Q: How can an antibody suit a largely helical surface where aromatic and aliphatic side chains lie among charged ones? The target is the valyl-tRNA synthetase modifier from Legionella, possibly just one domain of it.

Target sequence: MDKKMATKLAVLCSALFVTGMCFSSQIDKEAISRRCDNVYNTLDRMFEEQKHEPCAYDVQYAGWVMQGAAALVRSERYPTALKNLRIAGGNLIRVYSKAQECAYFSPKVKSSLDEISLLINELENNSN

Starting antibody Fv: VH: QVELVQSGAEVKKPGESLKISCKGSGYDFTDYYIGWVRQAPGKGLEWMGEIDPGQSIIEYSPSFQGQVTISADKSISTAYLQWSSLKASDTAMYYCARDLRRSQALDYWGQGTLVTVSS VL: DIALTQPASVSGSPGQSITISCTGTSSDVGGYNFISWYQQHPGKAPKLMIYEVSRRPSGVSNRFSGSKSGNTASLTISGLQAEDEADYYCSSKDVLDAITVFGGGTKLTVL

Folding the sequences together gives this model.
Amino acid sequence: MDKKMATKLAVLCSALFVTGMCFSSQIDKEAISRRCDNVYNTLDRMFEEQKHEPCAYDVQYAGWVMQGAAALVRSERYPTALKNLRIAGGNLIRVYSKAQECAYFSPKVKSSLDEISLLINELENNSN
Amino acid sequence: QVELVQSGAEVKKPGESLKISCKGSGYDFTDYYIGWVRQAPGKGLEWMGEIDPGQSIIEYSPSFQGQVTISADKSISTAYLQWSSLKASDTAMYYCARDLRRSQALDYWGQGTLVTVSS
Amino acid sequence: DIALTQPASVSGSPGQSITISCTGTSSDVGGYNFISWYQQHPGKAPKLMIYEVSRRPSGVSNRFSGSKSGNTASLTISGLQAEDEADYYCSSKDVLDAITVFGGGTKLTVL
């Protein structure tokens, strides 16, 4: 039913898929890649603003991993992109949880972490 | 202070299984990745893979995917490298190392475990 | 798989500066700052000398420095000493393949 958004079965399924065997679980790689790049840009800006603060390089690393994920999504290398998303998420979870050690960055990475979680869910649910 | 202590040298025959260990101390084990590096006799360093013990995320080099299993038990601060069926070509020194997450750099190394596989 | 290219050997006399190169691609050395250098004496585990292209861990002499230009990273050892004789390996993360790679290693001989 996922493709009900895409539903309407009918629209997408004209050539191959219209007969109840329609494949609606298409990854919108351009949108996903753009969202990965947006997370990278957020983390990179965050790093550049305060690169001398503790945990700055953990944020920068997560950003670079997200940049790699965007490229992997554009190349339709989804299992590898998913690995990158999990690596970036794992690093940001540590920054977030280290509220004293990472006092500047800890509260600031939450929105990026939430977005990475949504991206992971989207890739897991739409490509196996 | 930070210390990685590996299990002792092993002499094995082809087809046998093996699990070697790397125990970390002096730091929070779940804050760092543990990588495994092979060095065949007279050869260079080869990255085999790494594990995030905190998130249970495992990454393998393509050369070692399906060849070995990397695992960890965070309750005892220990990482493992294991083979289900050793080959003579698995004869090498195996190092574990702590990955300094910030730079993806291996800042502390275990002493190595020599694995010899011969008939 | 993907390997970083290092010269097989370099040599220098005490007091000289020498440079060891490490050449990769835009998906590792050229594109990112995950470059590290390791020193390994015979029979010993490697020791981290440089990380993040040019940073030194605590306890590493400032005679060791790192840099990169394009797809090539460099380790420079100034004021060369006998104890610097060892094997040196570069390493980088390749984020497109989600792997870490080592160079083939360089034997430094102090004459």

A: It has to cover nonpolar surface while giving the polar groups it buries partners to replace water. The structures here, and whether each change helps or harms binding, are computed predictions with no experimental confirmation. H: and L: mark the binder's heavy and light chains, and unprefixed residues belong to the target. Numbering runs sequentially along each chain. Each design is built on, and compared with, the best so far, called the reference.

Q: What happens with H:D52→Q/L:R55→M, in CDR-H2 and CDR-L2?

A: The pair is predicted to be damaging. In the starting design, L:R55 lies against Y57 and hydrogen-bonds to it, while H:D52 has no stable partner. Methionine could keep the packing but lacks arginine's hydrogen-bond donors. That may contribute, though the variant cannot be placed reliably on the target.

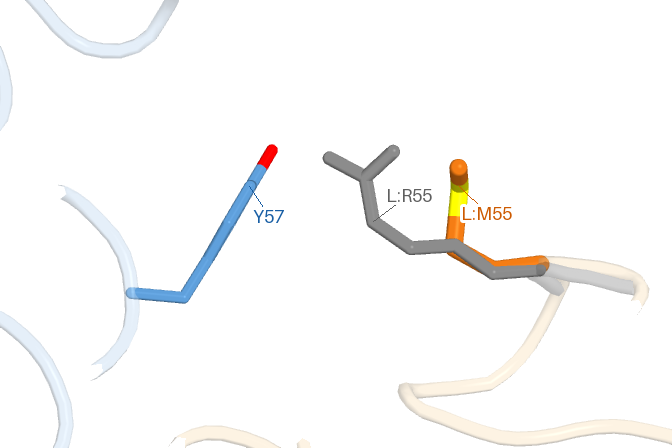
L:R55→M is overlaid on the earlier pose near Y57, with the old side chain gray, the new one orange and the target residue blue. Only one of the repeated predictions is pictured each time, with dashes for its possible hydrogen bonds; a bond that most other predictions lack is treated as absent in the text.

Q: And H:Y33→P/L:L96→K, in CDR-H1 and CDR-L3?

A: This design underperforms in silico. H:Y33 grazes I87 and N91, while L:L96 rests on L72 and makes a backbone hydrogen bond to R77. The new contacts are uncertain, but proline may distort its loop, and lysine brings positive charge to a nonpolar contact near an arginine.

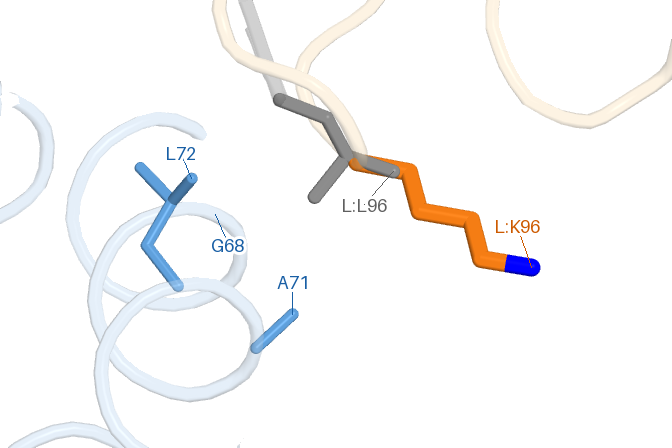
L:L96→K is shown with target G68, A71 and L72.

Q: How does H:D52→L/L:R55→L fare?

A: It is computed to be unfavorable, and no dependable pose emerges. Like methionine, leucine cannot reproduce the hydrogen bond from L:R55 to Y57. Both designs also remove H:D52, however, so neither position can be blamed alone.

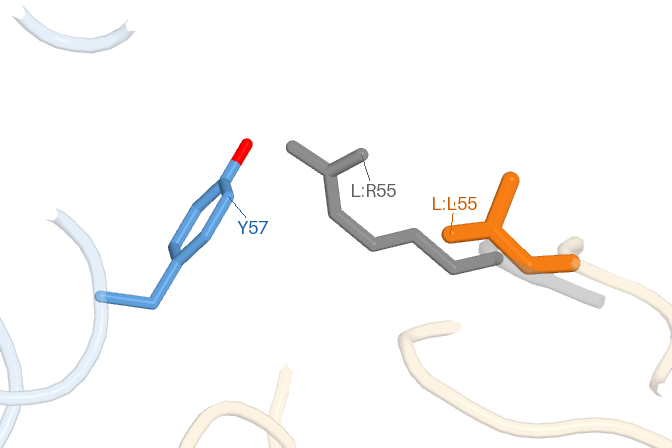
L:R55→L is shown beside target Y57.

Q: What about L:F34→H/L:D97→M, in CDR-L1 and CDR-L3?

A: That is a predicted loss, so the starting design remains the reference. L:F34 packs against Y61 and W64, and L:D97 forms a salt bridge with R77. The variant's placement is unresolved, but histidine offers a smaller, more polar ring, and methionine has no charge to pair with R77.

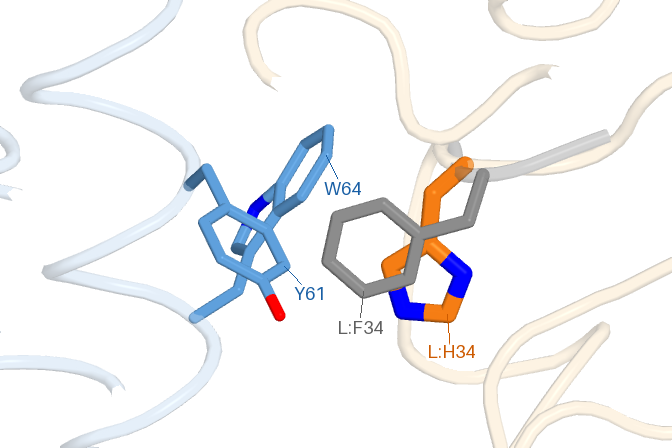
L:F34→H is shown with target Y61 and W64.

Q: What do L:K93→R/L:L96→I, both in CDR-L3, do?

A: The modelled interface improves, and both mutations enter the reference. L:K93 only brushes Y61, whereas the longer arginine lightly touches I87 as well. L:I96 keeps the packing on L72, while its backbone hydrogen bond moves from R77 to N84. Isoleucine branches closer to the backbone and may seat the loop differently, but the two contributions cannot be separated.

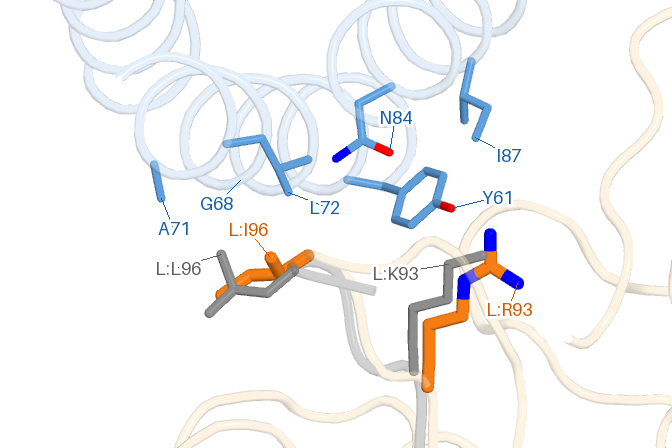
L:K93→R/L:L96→I is shown with target residues including Y61, L72, N84 and I87.

Q: From there, what follows from L:F34→Y/L:I96→L?

A: A large predicted loss follows, with no trustworthy geometry. Tyrosine adds a hydroxyl to the ring lying against Y61 and W64, where it might be buried without a partner. Restoring leucine may also undo the backbone bond to N84.

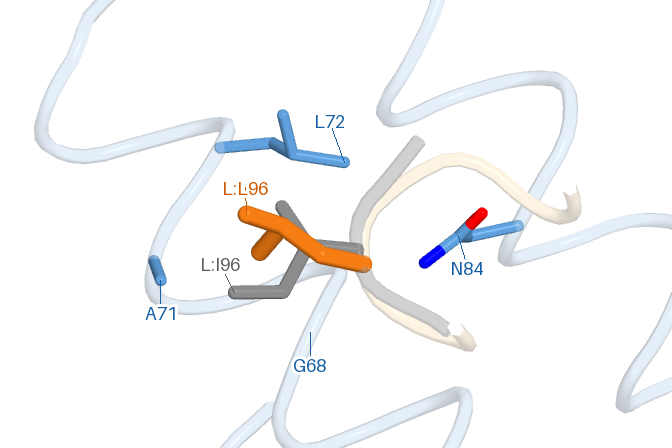
L:I96→L is shown with target G68, A71, L72 and N84.

Q: And H:R101→E/L:V95→L, in CDR-H3 and CDR-L3?

A: These are predicted to be strongly damaging. H:R101 sits near the like-charged R94, so glutamate might seem attractive. Yet the arginine also packs against R94 and hydrogen-bonds to N91, which a shorter side chain may fail to do. Leucine could meanwhile disturb the backbone bond from L:V95 to N84. The model is too uncertain to distinguish these explanations.

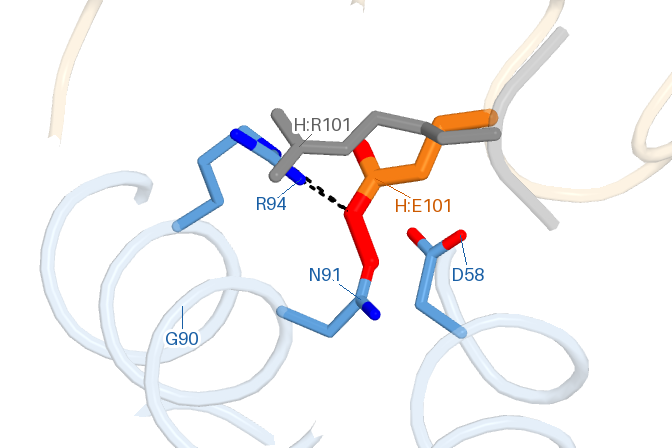
H:R101→E is shown with target D58, G90, N91 and R94.

Q: What about L:N33→F/L:A98→F, in CDR-L1 and CDR-L3?

A: This design far outperforms the reference in silico and replaces it. L:A98 only skims N84 and I87, but phenylalanine there packs against Y61, W64 and V65, a nonpolar patch well suited to an aromatic ring. L:N33 grazes W64, whereas L:F33 has no consistent contact, so L:F98 is the likelier contributor, although it is not tested alone.

The surroundings shift too. H:R101 gains a salt bridge with D58 and packing on Y61, and H:R102 gains a hydrogen bond to Q60. H:Q104 and L:F34 stop packing on Y61, and H:Q104 loses its hydrogen bond there.

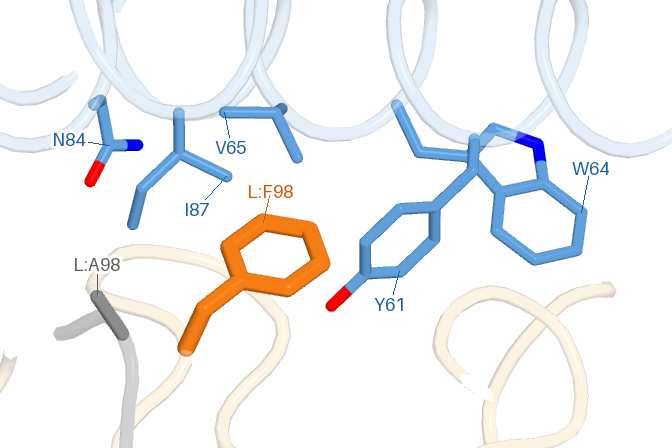
L:A98→F is shown with target Y61, W64, V65, N84 and I87.

Q: How does H:D28→Y/H:Q104→V, in CDR-H1 and CDR-H3, compare?

A: It is computed to be highly unfavorable. In the reference, H:D28 only brushes K98, and H:Q104 lightly touches Y61 and W64. Such slight contacts do not explain the result, and the variant gives no reliable structure to inspect.

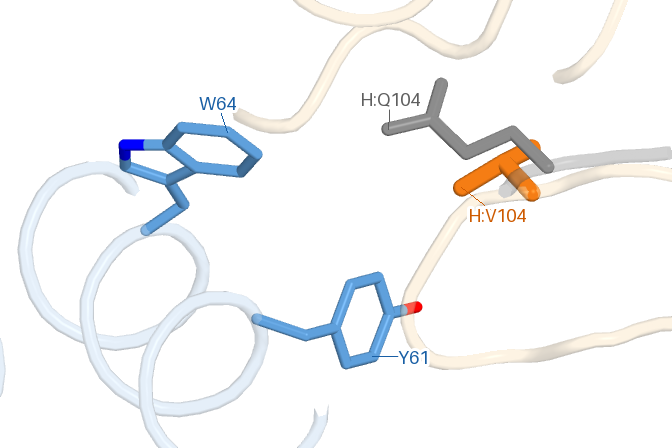
H:Q104→V is shown beside target Y61 and W64.

Q: What happens with the reversions L:I96→L/L:F98→A?

A: The modelled interface deteriorates sharply, leaving the pose in doubt. In the reference, L:I96 rests on A71 and L72, with its backbone bonded to N84. Leucine may alter that fit, and alanine is presumably too small to cover Y61, W64 and V65 as L:F98 does.

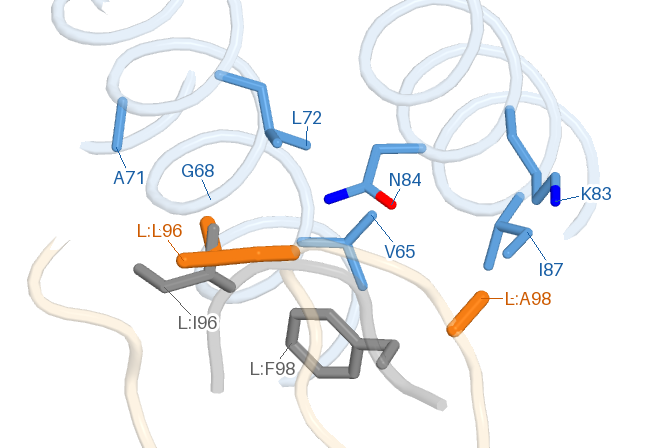
L:I96→L/L:F98→A is shown with target residues including V65, A71, L72 and N84.

Q: And L:D97→Y/L:F98→Y?

A: This pair underperforms by a wide margin in silico. Replacing L:D97 removes the charge that pairs with R77, while L:Y98 keeps a ring but adds a hydroxyl near the nonpolar patch. Either could be costly. With no credible pose, whether tyrosine alone would be tolerated in place of L:F98 stays open.

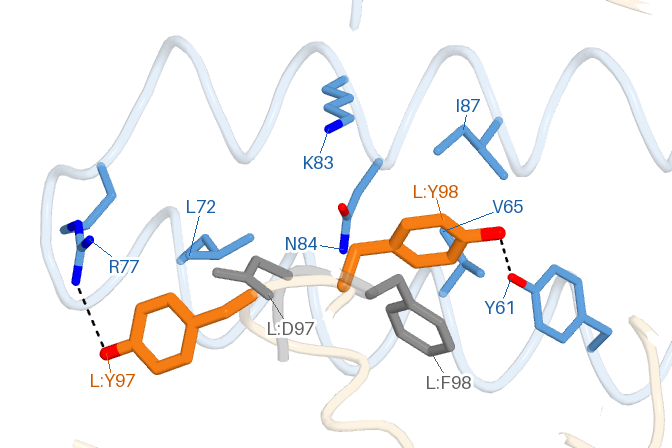
L:D97→Y/L:F98→Y is shown with target residues including Y61, V65, L72 and R77.

Q: What does L:Y32→E/L:F98→A do?

A: It brings a large predicted loss. In CDR-L1, L:Y32 has no lasting contact, and glutamate merely grazes W64. Alanine gives up the packing of L:F98 for faint contact with N84 and I87. H:R102 gains packing on D58, but H:R101 loses its D58 salt bridge and Y61 packing, and H:Q55 no longer rests on I93. This suggests that the ring helps position the heavy chain too.

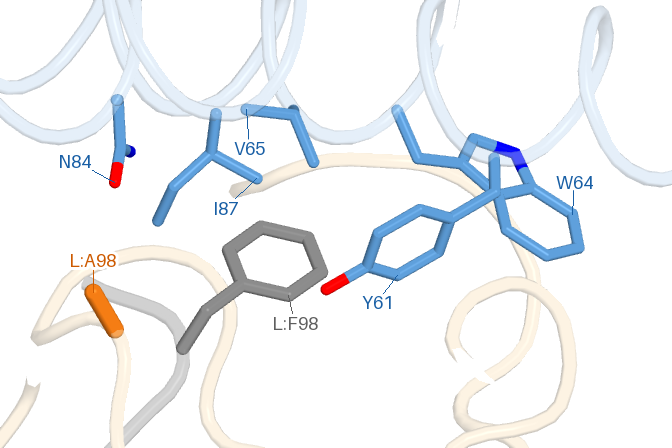
L:F98→A is shown with target Y61, W64, V65, N84 and I87.

Q: How about H:D52→E/L:F98→V?

A: The combination is predicted to be severely damaging. In this reference H:D52 forms a salt bridge with R94, and glutamate preserves it. Valine, however, settles on I87 instead of Y61, W64 and V65, which makes it the likelier cause. Also lost are the hydrogen bond from H:Y33 to N91 and the packing of H:Q55 on G90 and H:I57 on R86.

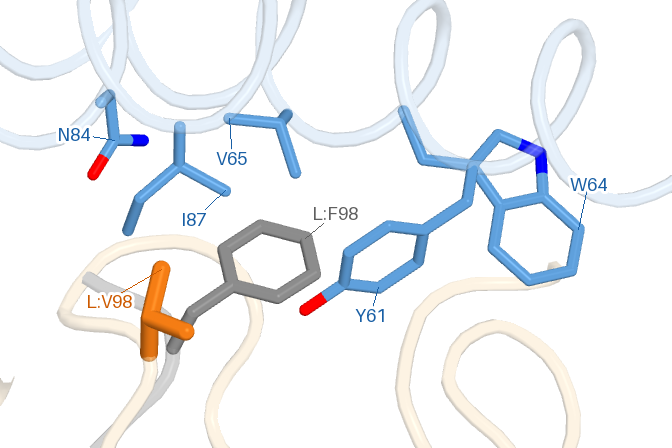
L:F98→V is shown with target Y61, W64, V65, N84 and I87.

Q: And H:E59→D/H:R102→Y, in CDR-H2 and CDR-H3?

A: This is computed to be very unfavorable. H:E59 lies along K83 and forms a salt bridge with it, which aspartate may be too short to maintain. H:R102 packs against Y57, Y61 and W64 while hydrogen-bonding to Q60, a combination that a stiffer, uncharged tyrosine may not match. The variant's own contacts cannot be established.

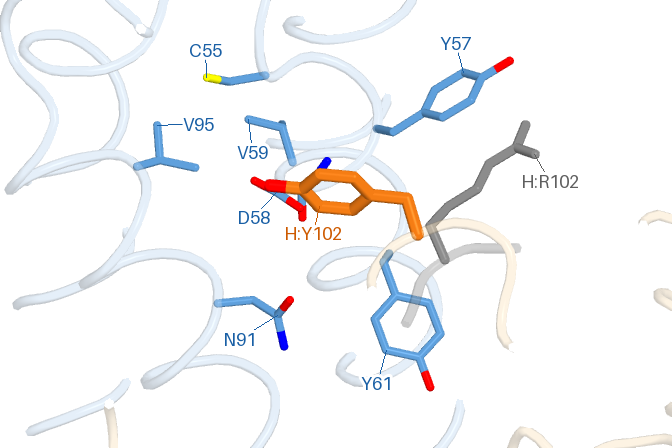
H:R102→Y is overlaid on the earlier pose, with target residues including Y57, D58, Y61 and N91.

Q: What comes of L:E52→R/L:F98→I?

A: The modelled interface deteriorates greatly. In CDR-L2, L:E52 only skims Y57, whereas arginine packs against it and hydrogen-bonds to Q60. Isoleucine covers V65, N84 and I87 but gives up Y61 and W64. L:F34 regains packing on Y61, L:R55 bonds to Y57, and the L:V95 backbone bonds to N84. Against that, H:Y33 loses its N91 bond, H:Q55 its I93 packing and H:R101 its Y61 packing. The added light-chain contacts apparently cannot offset these losses.

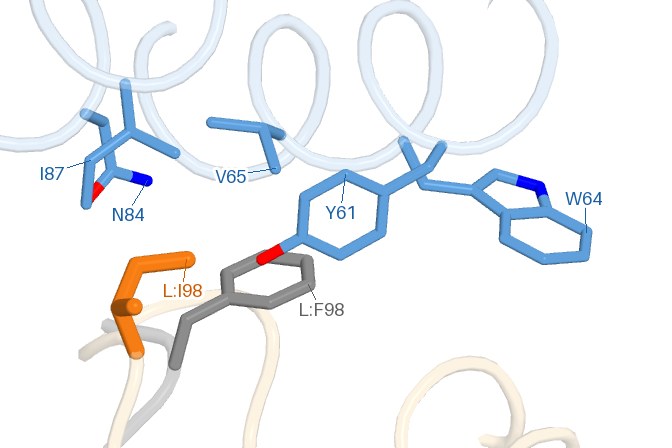
L:F98→I is shown with target Y61, W64, V65, N84 and I87.

Q: Which design is best overall?

A: The one carrying L:N33→F/L:K93→R/L:L96→I/L:A98→F. It is a large predicted gain over the start, and its interface is modelled with confidence.

Final sequence: VH: QVELVQSGAEVKKPGESLKISCKGSGYDFTDYYIGWVRQAPGKGLEWMGEIDPGQSIIEYSPSFQGQVTISADKSISTAYLQWSSLKASDTAMYYCARDLRRSQALDYWGQGTLVTVSS VL: DIALTQPASVSGSPGQSITISCTGTSSDVGGYFFISWYQQHPGKAPKLMIYEVSRRPSGVSNRFSGSKSGNTASLTISGLQAEDEADYYCSSRDVIDFITVFGGGTKLTVL

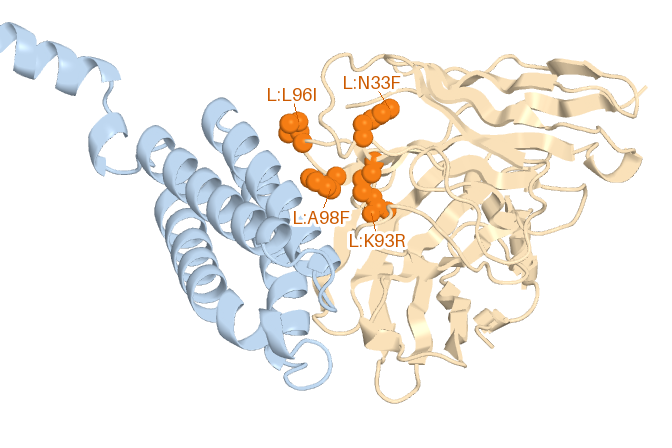
The whole final complex is shown with the target pale blue, the binder pale orange and the side chains that differ from the start as orange spheres.

Q: What does this target want from a binder?

A: The predictions favor a nonpolar core supplied by the light chain: L:F98 against Y61, W64 and V65, L:F34 against W64, and the branched L:I96 on A71 and L72. Long arginines work alongside it, with L:R93 bonding to Y61, H:R101 reaching D58 and N91, and H:R102 lying on the aromatic residues and bonding to Q60.

Acidic side chains meet the target's positive charges, pairing H:D31 with K98, H:D52 with R94, H:E59 with K83 and L:D97 with R77. H:Y33 adds a hydrogen bond to N91, while H:Q55 and H:I57 pack along the helix from R86 to I93.

The predictions argue against small or aliphatic replacements for L:F98, against neutralizing H:D52 or L:D97 or shortening H:E59, and against replacing the CDR-H3 arginines. Because every design changes two positions together, each of these preferences remains an inference.